Scientist: The surface this nanobody covers is mostly loops, along with the tail of the chain and bits of helix and strand, on a thioredoxin family protein from a Gemmatimonadota bacterium.

The target is: MKRAIELVYFEGCPHAIVARERVAEAMRSCGLQEEWTEWDLMDAKTPDWAKRFGSPTVLVDGEDVTGAGPGASAMACRADGAPSTSVIVKALVDW

The starting nanobody, numbered sequentially rather than by an antibody scheme, is: QVQLVESGGALVQPGGSLRLSCAASGFTVSDYSMRWYRQAPGKEREWVAGMRPRTGSTSYEDSVKGRFTISRDDARNTVYLQMNSLKPEDTAVYYCNVRVGGEYWGQGTQVTVSS

Computed backbone of the complex, before any changes:
């Protein structure tokens, strides 16, 4: 079953690079192609639904892998930083 | 606070239909994955159906595919499980589930399929 992976970020957030690296690592460990959608919160074309999240947010099938949900850190650099690789892997393999 | 309240469980004949409801409060159902589980006597709780946030794409456990349909009413903040062609093996307590930081469950609703 193909999973939709999305990364919501903005460039000024120091955790965004770490999140990108961990998404790639998680996908490799699951044998998946390293393909995902990125949404830059500072880009005018980024849809309004994405702006309900902070940077970085890793979404698997539209759901934040940390369980925080939309609105908790909207448009902010998240204090909890990038999710761990193991949290991302769990989201990729669990329903 | 997050709360899930299931309803609609009943005693039905094999081949019958039921619609379960999961009324949610404390969060918006379209923002999270909503899930139905069931637990038969003496068995572990098992996943039945799920609905993804935003897009509402669905997935089902193999034994219920084609018979059960999960749906969502965003205006009422409610999730449903339409159960058709019910079989005795569908007898279980049905639970609604969400992860909003922590994991939350409703109280469950009993479905009994018996002639």
């Amino acid at each position: 079953m193909k999973r939709a992976i999305e990364l919501v970020y903005f460039e000024g957030c120091p955790h965004a690079i770490v999140a990108r690296e961990r998404v790639a690592e998680a996908m490799r460990s699951c044998g998946l192609q390293e393909e995902w959608t990125e949404w830059d919160l500072m880009d005018a074309k980024t849809p309004d639904w994405a702006k309900r999240f902070g940077s970085p947010t890793v979404l698997v099938d539209g759901e934040d892998v940390t369980g925080a949900g939309p609105g908790a850190s909207a448009m902010a650099c998240r204090a909890d930083g990038a999710p761990s690789t193991s949290v991302i892997v769990k989201a990729l393999v669990d329903w | 606070q997050v709360q899930l309240v299931e309803s609609g469980g009943a005693l039905v004949q094999p081949g019958g239909s039921l619609r379960l409801s999961c009324a949610a409060s404390g969060f918006t159902v379209s923002d999270y994955s909503m899930r139905w589980y069931r637990q038969a006597p003496g068995k572990e709780r098992e996943w039945v159906a799920g609905m993804r946030p935003r897009t509402g794409s669905t997935s089902y456990e193999d034994s219920v595919k084609g018979r059960f349909t999960i749906s969502r009413d965003d205006a009422r903040n409610t999730v449903y499980l339409q159960m058709n062609s019910l079989k005795p093996e569908d007898t279980a307590v049905y639970y609604c589930n969400v992860r909003v930081g922590g994991e939350y469950w409703g109280q469950g609703t009993q479905v009994t399929v018996s002639s």

Colleague: The structures are all models, so every effect on binding is a prediction and not a measurement. At the start, the binder's CDR1 and CDR2 meet the target's D61–E63 loop and its last residue, W95, while CDR3 reaches the target's G67.

Scientist: Does R52P, in the binder's CDR2, undermine what the starting design does well?

Colleague: Yes, it's predicted to weaken binding. The binder's R52 forms a salt bridge with the target's D61 and rests against W95, although it also sits near the positive R3. With proline, the complex can't be modeled reliably, plausibly because the charge and reach are gone. The start remains our baseline.

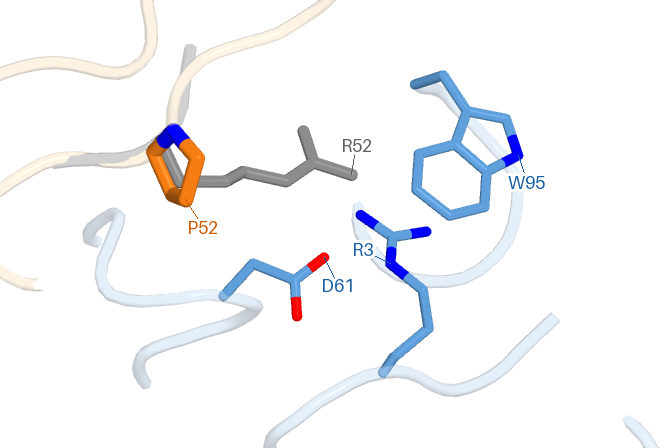
R52P near the target's R3, D61 and W95, with the old side chain gray, the new one orange and target residues blue. Only one of the repeated predictions is pictured each time, with dashes for its possible hydrogen bonds; some don't hold up in repeat predictions, and the text doesn't count them.

Scientist: How would you classify predicted binding for R52P/P53A: increased, decreased or unchanged?

Colleague: Decreased. Besides removing the arginine, this mutant replaces the neighboring CDR2 proline, which lies against the target's G62 and E63. Its placement is again uncertain. R52P already fares poorly alone, so all we learn about alanine is that it offers no rescue.

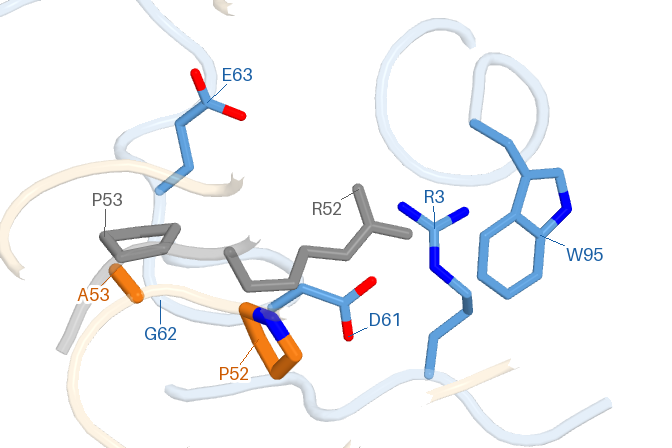
R52P/P53A beside the target's R3, D61, G62, E63 and W95.

Scientist: True or false: R54L, also in CDR2, strengthens binding.

Colleague: False; modeled binding gets weaker. The binder's R54 pairs with the target's E6 and leans on W49, in a helix. Leucine can't form a salt bridge and may be too short for the tryptophan, but no dependable binding mode emerges to show which matters.

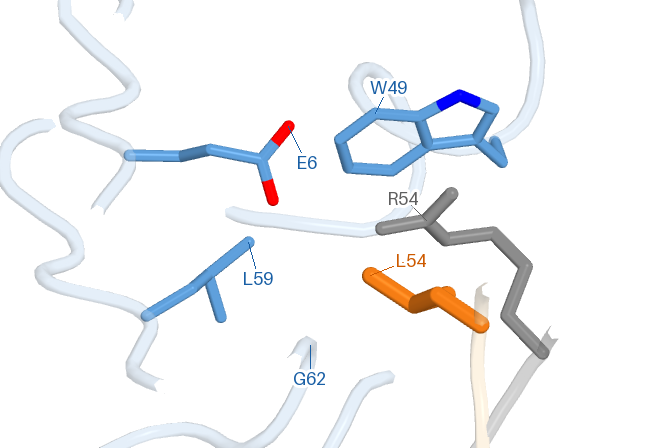
R54L with the target's E6, W49, L59 and G62.

Scientist: Is the CDR2 mutant P53I/S59G predicted to bind more strongly?

Colleague: No, it appears to bind more weakly, with no clear docking position. Isoleucine replaces the rigid ring next to the target's G62 and E63, and glycine removes a serine that touches and hydrogen-bonds to the target's W95. Either swap could be responsible.

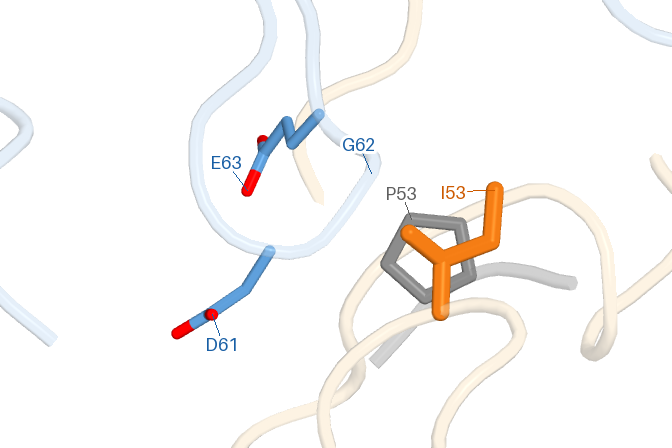
P53I beside the target's D61, G62 and E63.

Scientist: Is Y32F, in CDR1, an improvement over the baseline?

Colleague: Yes, a predicted improvement, and it becomes the new baseline. Both rings lie against the target's G69, so the hydroxyl seems dispensable on this glycine-rich loop. The binder's R99, in CDR3, also gains a hydrogen bond to the backbone of the target's W95, though the local contacts don't explain why.

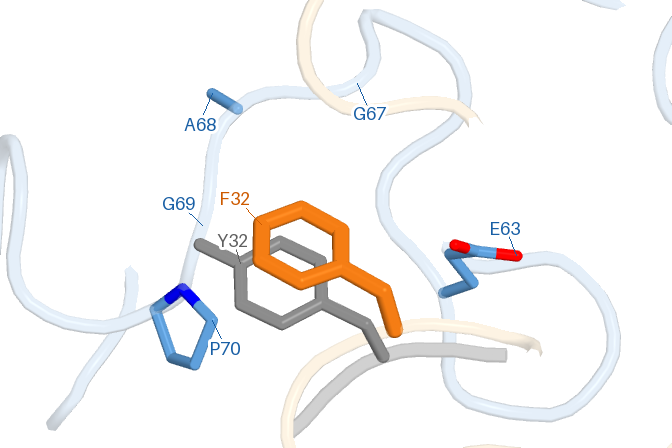
Y32F with the target's E63, G67, A68, G69 and P70.

Scientist: Is P53N/G101Y a stronger or weaker binder than that baseline?

Colleague: Much weaker, by prediction. The binder's G101, in CDR3, makes a backbone-to-backbone hydrogen bond with the target's G67. This mutant puts a bulky ring there and a polar side chain in place of the CDR2 proline. The model can't place it with confidence, and the two effects can't be separated.

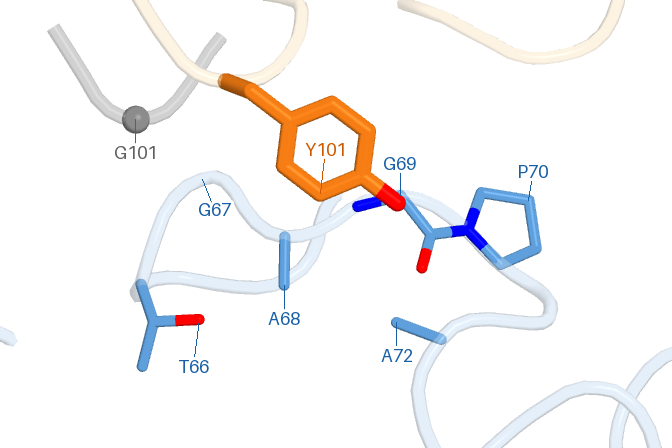
G101Y near the target's T66, G67, A68, G69, P70 and A72.

Scientist: Does M34Y/G101K undermine the baseline's fit?

Colleague: Yes, predicted binding falls. The binder's M34, in CDR1, has no consistent target contact, and tyrosine only grazes the target's W95. Lysine at 101 keeps the backbone bond to the target's G67 and adds contact with A68, but the binder's R54 loses its salt bridge to E6. Position 34 usually points into a nanobody's core, so tyrosine might disturb the fold, though neither swap is isolated.

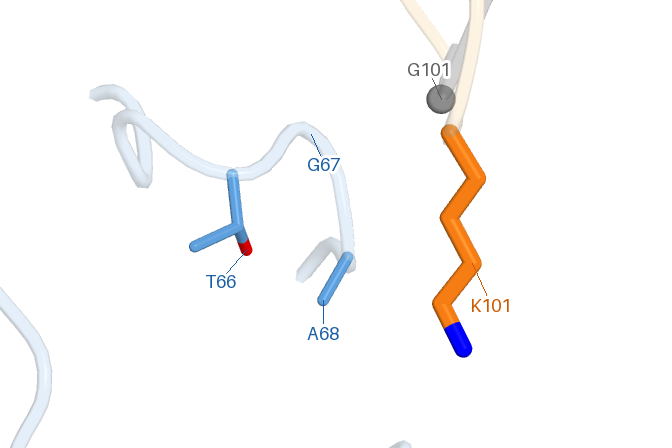
G101K beside the target's T66, G67 and A68.

Scientist: With S33A, in CDR1, does binding increase, decrease or stay the same?

Colleague: It's predicted to increase, so S33A joins Y32F in the baseline. Serine hydrogen-bonds to the target's E63, whereas alanine simply nestles against it. The binder also loses R54's salt bridge to the target's E6 and R99's bond to W95, so the contacts don't readily explain the gain. Perhaps a small nonpolar group fits better, with the binder's R35 already answering the charge on E63.

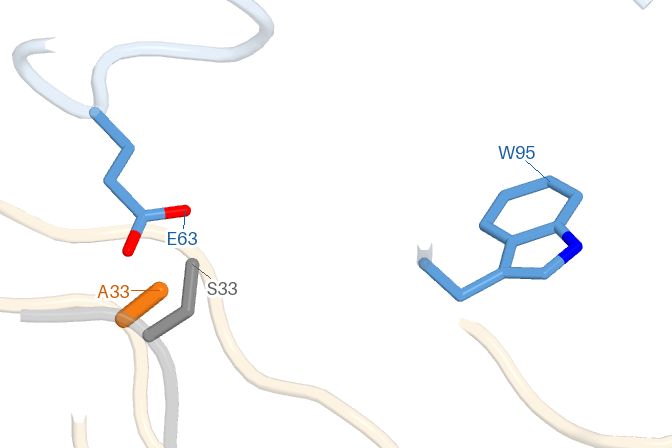
S33A with the target's E63 and W95.

Scientist: True or false: P53L improves binding.

Colleague: False; computed binding drops sharply, and the mutant has no reliable pose. This swap tests the CDR2 proline on its own. Leucine is hydrophobic too, so greasiness doesn't seem to be enough against the target's G62 and E63. Proline's compact shape, or its restraint on the binder's backbone, may be what counts.

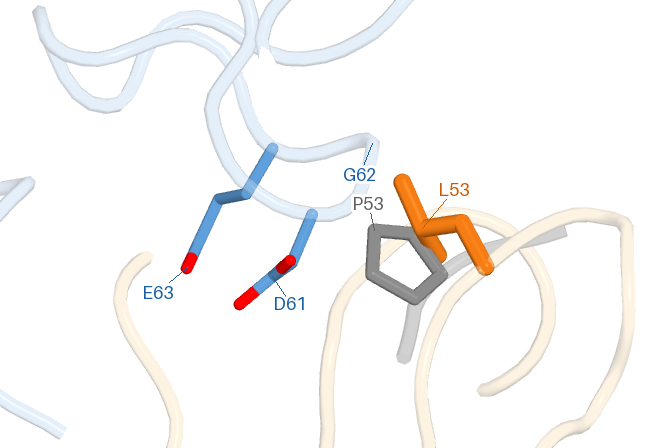
P53L next to the target's D61, G62 and E63.

Scientist: Should we expect R35F, in CDR1, to bind more strongly?

Colleague: No, it's expected to bind far more weakly. In the baseline, the binder's R35 forms a salt bridge with the target's E63, lies against W95 and hydrogen-bonds to that residue's backbone. Phenylalanine could offer a surface to the tryptophan but neither polar interaction, which may be why no convincing complex forms in the model.

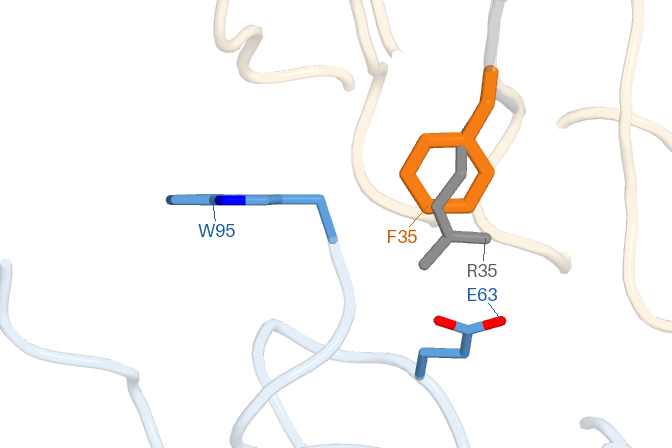
R35F laid onto the earlier design's pose, with the target's E63 and W95.

Scientist: Does P53N/R54L improve on the baseline?

Colleague: No, it's a large predicted step backward, leaving the binder's position unresolved. It replaces both the proline against the target's G62 and E63 and the arginine against W49. The binder's R54 has no salt bridge to lose in this baseline, but with two CDR2 residues changing, I can't pin the drop on the W49 contact.

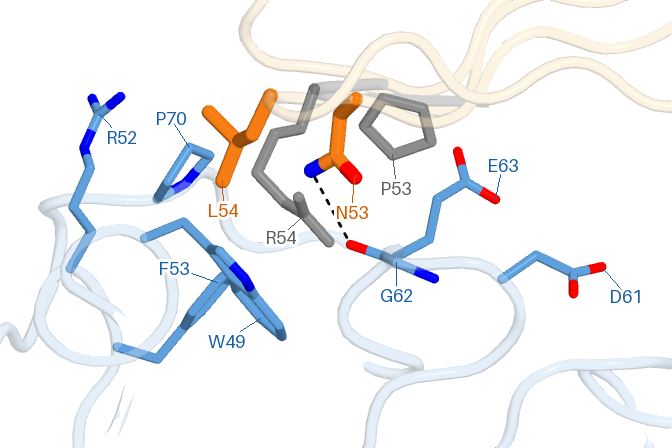
P53N/R54L among the target's W49, R52, F53, D61, G62, E63 and P70.

Scientist: Back in CDR1, is F32L stronger or weaker?

Colleague: Weaker in the prediction. Phenylalanine covers the target's A68 and G69, while leucine touches P70 instead, and the binder's P53 loses contact with E63. The binder's framework Y37 gains a hydrogen bond to the target's W95 backbone, and R54 regains its bridge to E6, yet these don't compensate. A flat ring probably suits that exposed loop better than a branched chain.

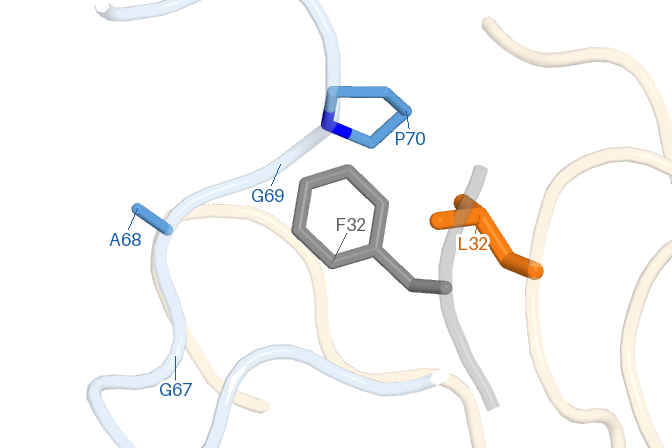
F32L by the target's G67, A68, G69 and P70.

Scientist: Does P53S undercut what the baseline does well?

Colleague: Yes, severely, according to the model, which finds no trustworthy arrangement. Serine is small, so excess bulk against the target's G62 and E63 can't explain every loss at this position. More likely, proline's ring holds CDR2 in a shape that fits.

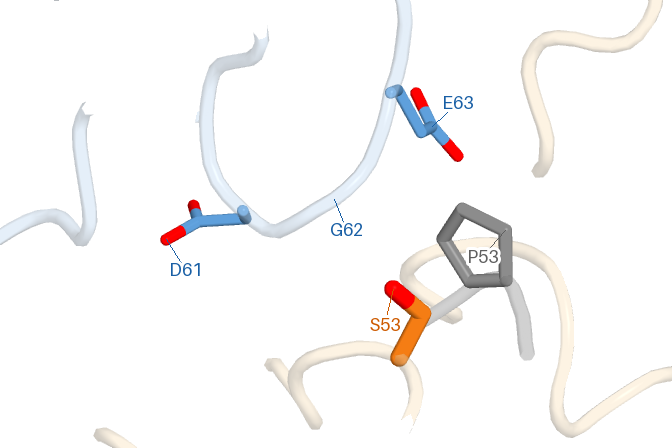
P53S alongside the target's D61, G62 and E63.

Scientist: How do you classify the effect of G101R, in CDR3?

Colleague: Predicted binding is increased, and the baseline takes on this swap too. Arginine keeps glycine's backbone bond to the target's G67, adds contact with A68 and reaches D80 for a salt bridge, despite the positive R78 nearby. The binder's R99 also recovers its bond to the target's W95 backbone. Lysine shows no bridge to D80 in the earlier double mutant, so arginine's reach may matter, though M34Y clouds that comparison.

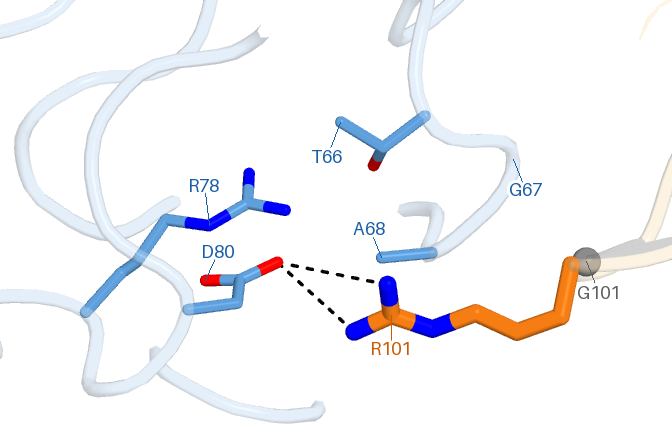
G101R with the target's T66, G67, A68, R78 and D80.

Scientist: True or false: G50S/S59Y, both in CDR2, strengthens binding.

Colleague: True, modeled binding improves, and both swaps carry forward. The binder's G50 has no regular contact, whereas serine hydrogen-bonds to the target's W95 backbone. At 59, serine touches only W95, but tyrosine spreads across M1, D61 and W95 and hydrogen-bonds to D61. The binder's R52 moves its salt bridge from D61 to E63, comes close to R3 and bonds to the W95 backbone, which R99 releases. The pair seems to enclose the target's tail more fully, but neither swap can take the credit alone.

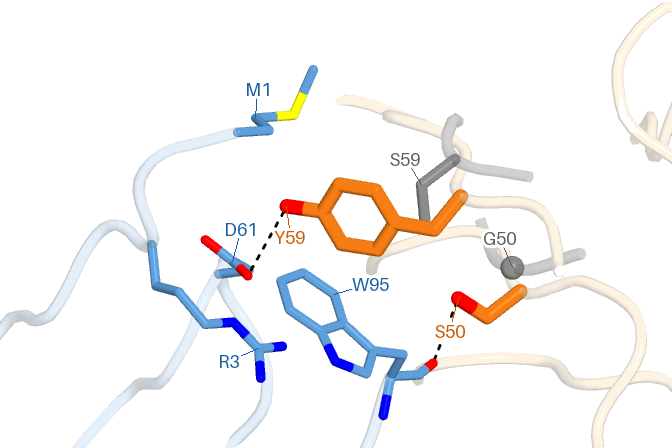
G50S/S59Y near the target's M1, R3, D61 and W95.

Scientist: Is R54K, in CDR2, predicted to bind more strongly?

Colleague: No, it appears to bind much more weakly, without a credible pose. Lysine keeps the positive charge but lacks arginine's flat guanidinium group. Since leucine also fares poorly, I infer that this group suits the ring of the target's W49.

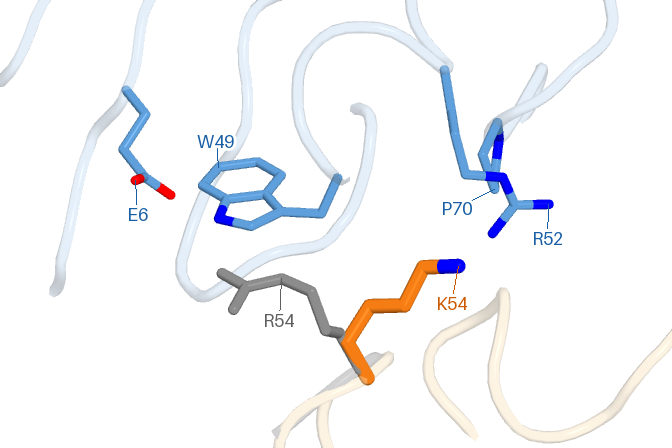
R54K laid onto the earlier design's pose, with the target's E6, W49, R52 and P70.

Scientist: Which design comes out best overall?

Colleague: The one carrying Y32F/S33A/G50S/S59Y/G101R. It's predicted to bind far better than the start, with a confidently modeled interface.

Its sequence is: QVQLVESGGALVQPGGSLRLSCAASGFTVSDFAMRWYRQAPGKEREWVASMRPRTGSTYYEDSVKGRFTISRDDARNTVYLQMNSLKPEDTAVYYCNVRVRGEYWGQGTQVTVSS

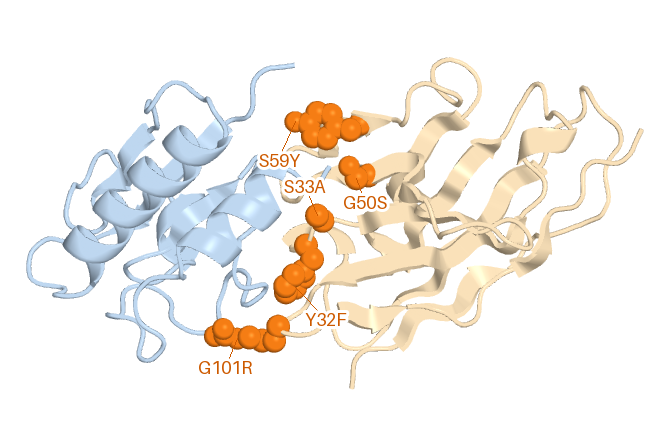
The final complex, with the target pale blue, the binder pale orange and the side chains that differ from the start as orange spheres.

Scientist: So what does this target want from a binder?

Colleague: The predictions favor a polar network around the target's D61, E63 and W95. On the binder, that means arginines at 35 and 52 for the acidic loop, alanine at 33 against E63, and serine at 50 together with tyrosine at 59, with framework W47 also resting on W95. They favor proline at 53 and arginine at 54, the latter against the target's W49.

Along the target's glycine-rich loop, the models prefer phenylalanine at binder position 32, and arginine at 101 to keep the G67 backbone bond while reaching D80. In the final model, the binder's D31 also pairs with the target's R52, and its R99 with the target's D94, though neither position is varied.

The predictions argue against replacing the binder's P53, R35, R52 or R54, even with lysine at 54, and against trading the ring at 32 for leucine. They also caution against adding polar contacts for their own sake, since S33A gives some up and fares better, while F32L gains some and fares worse.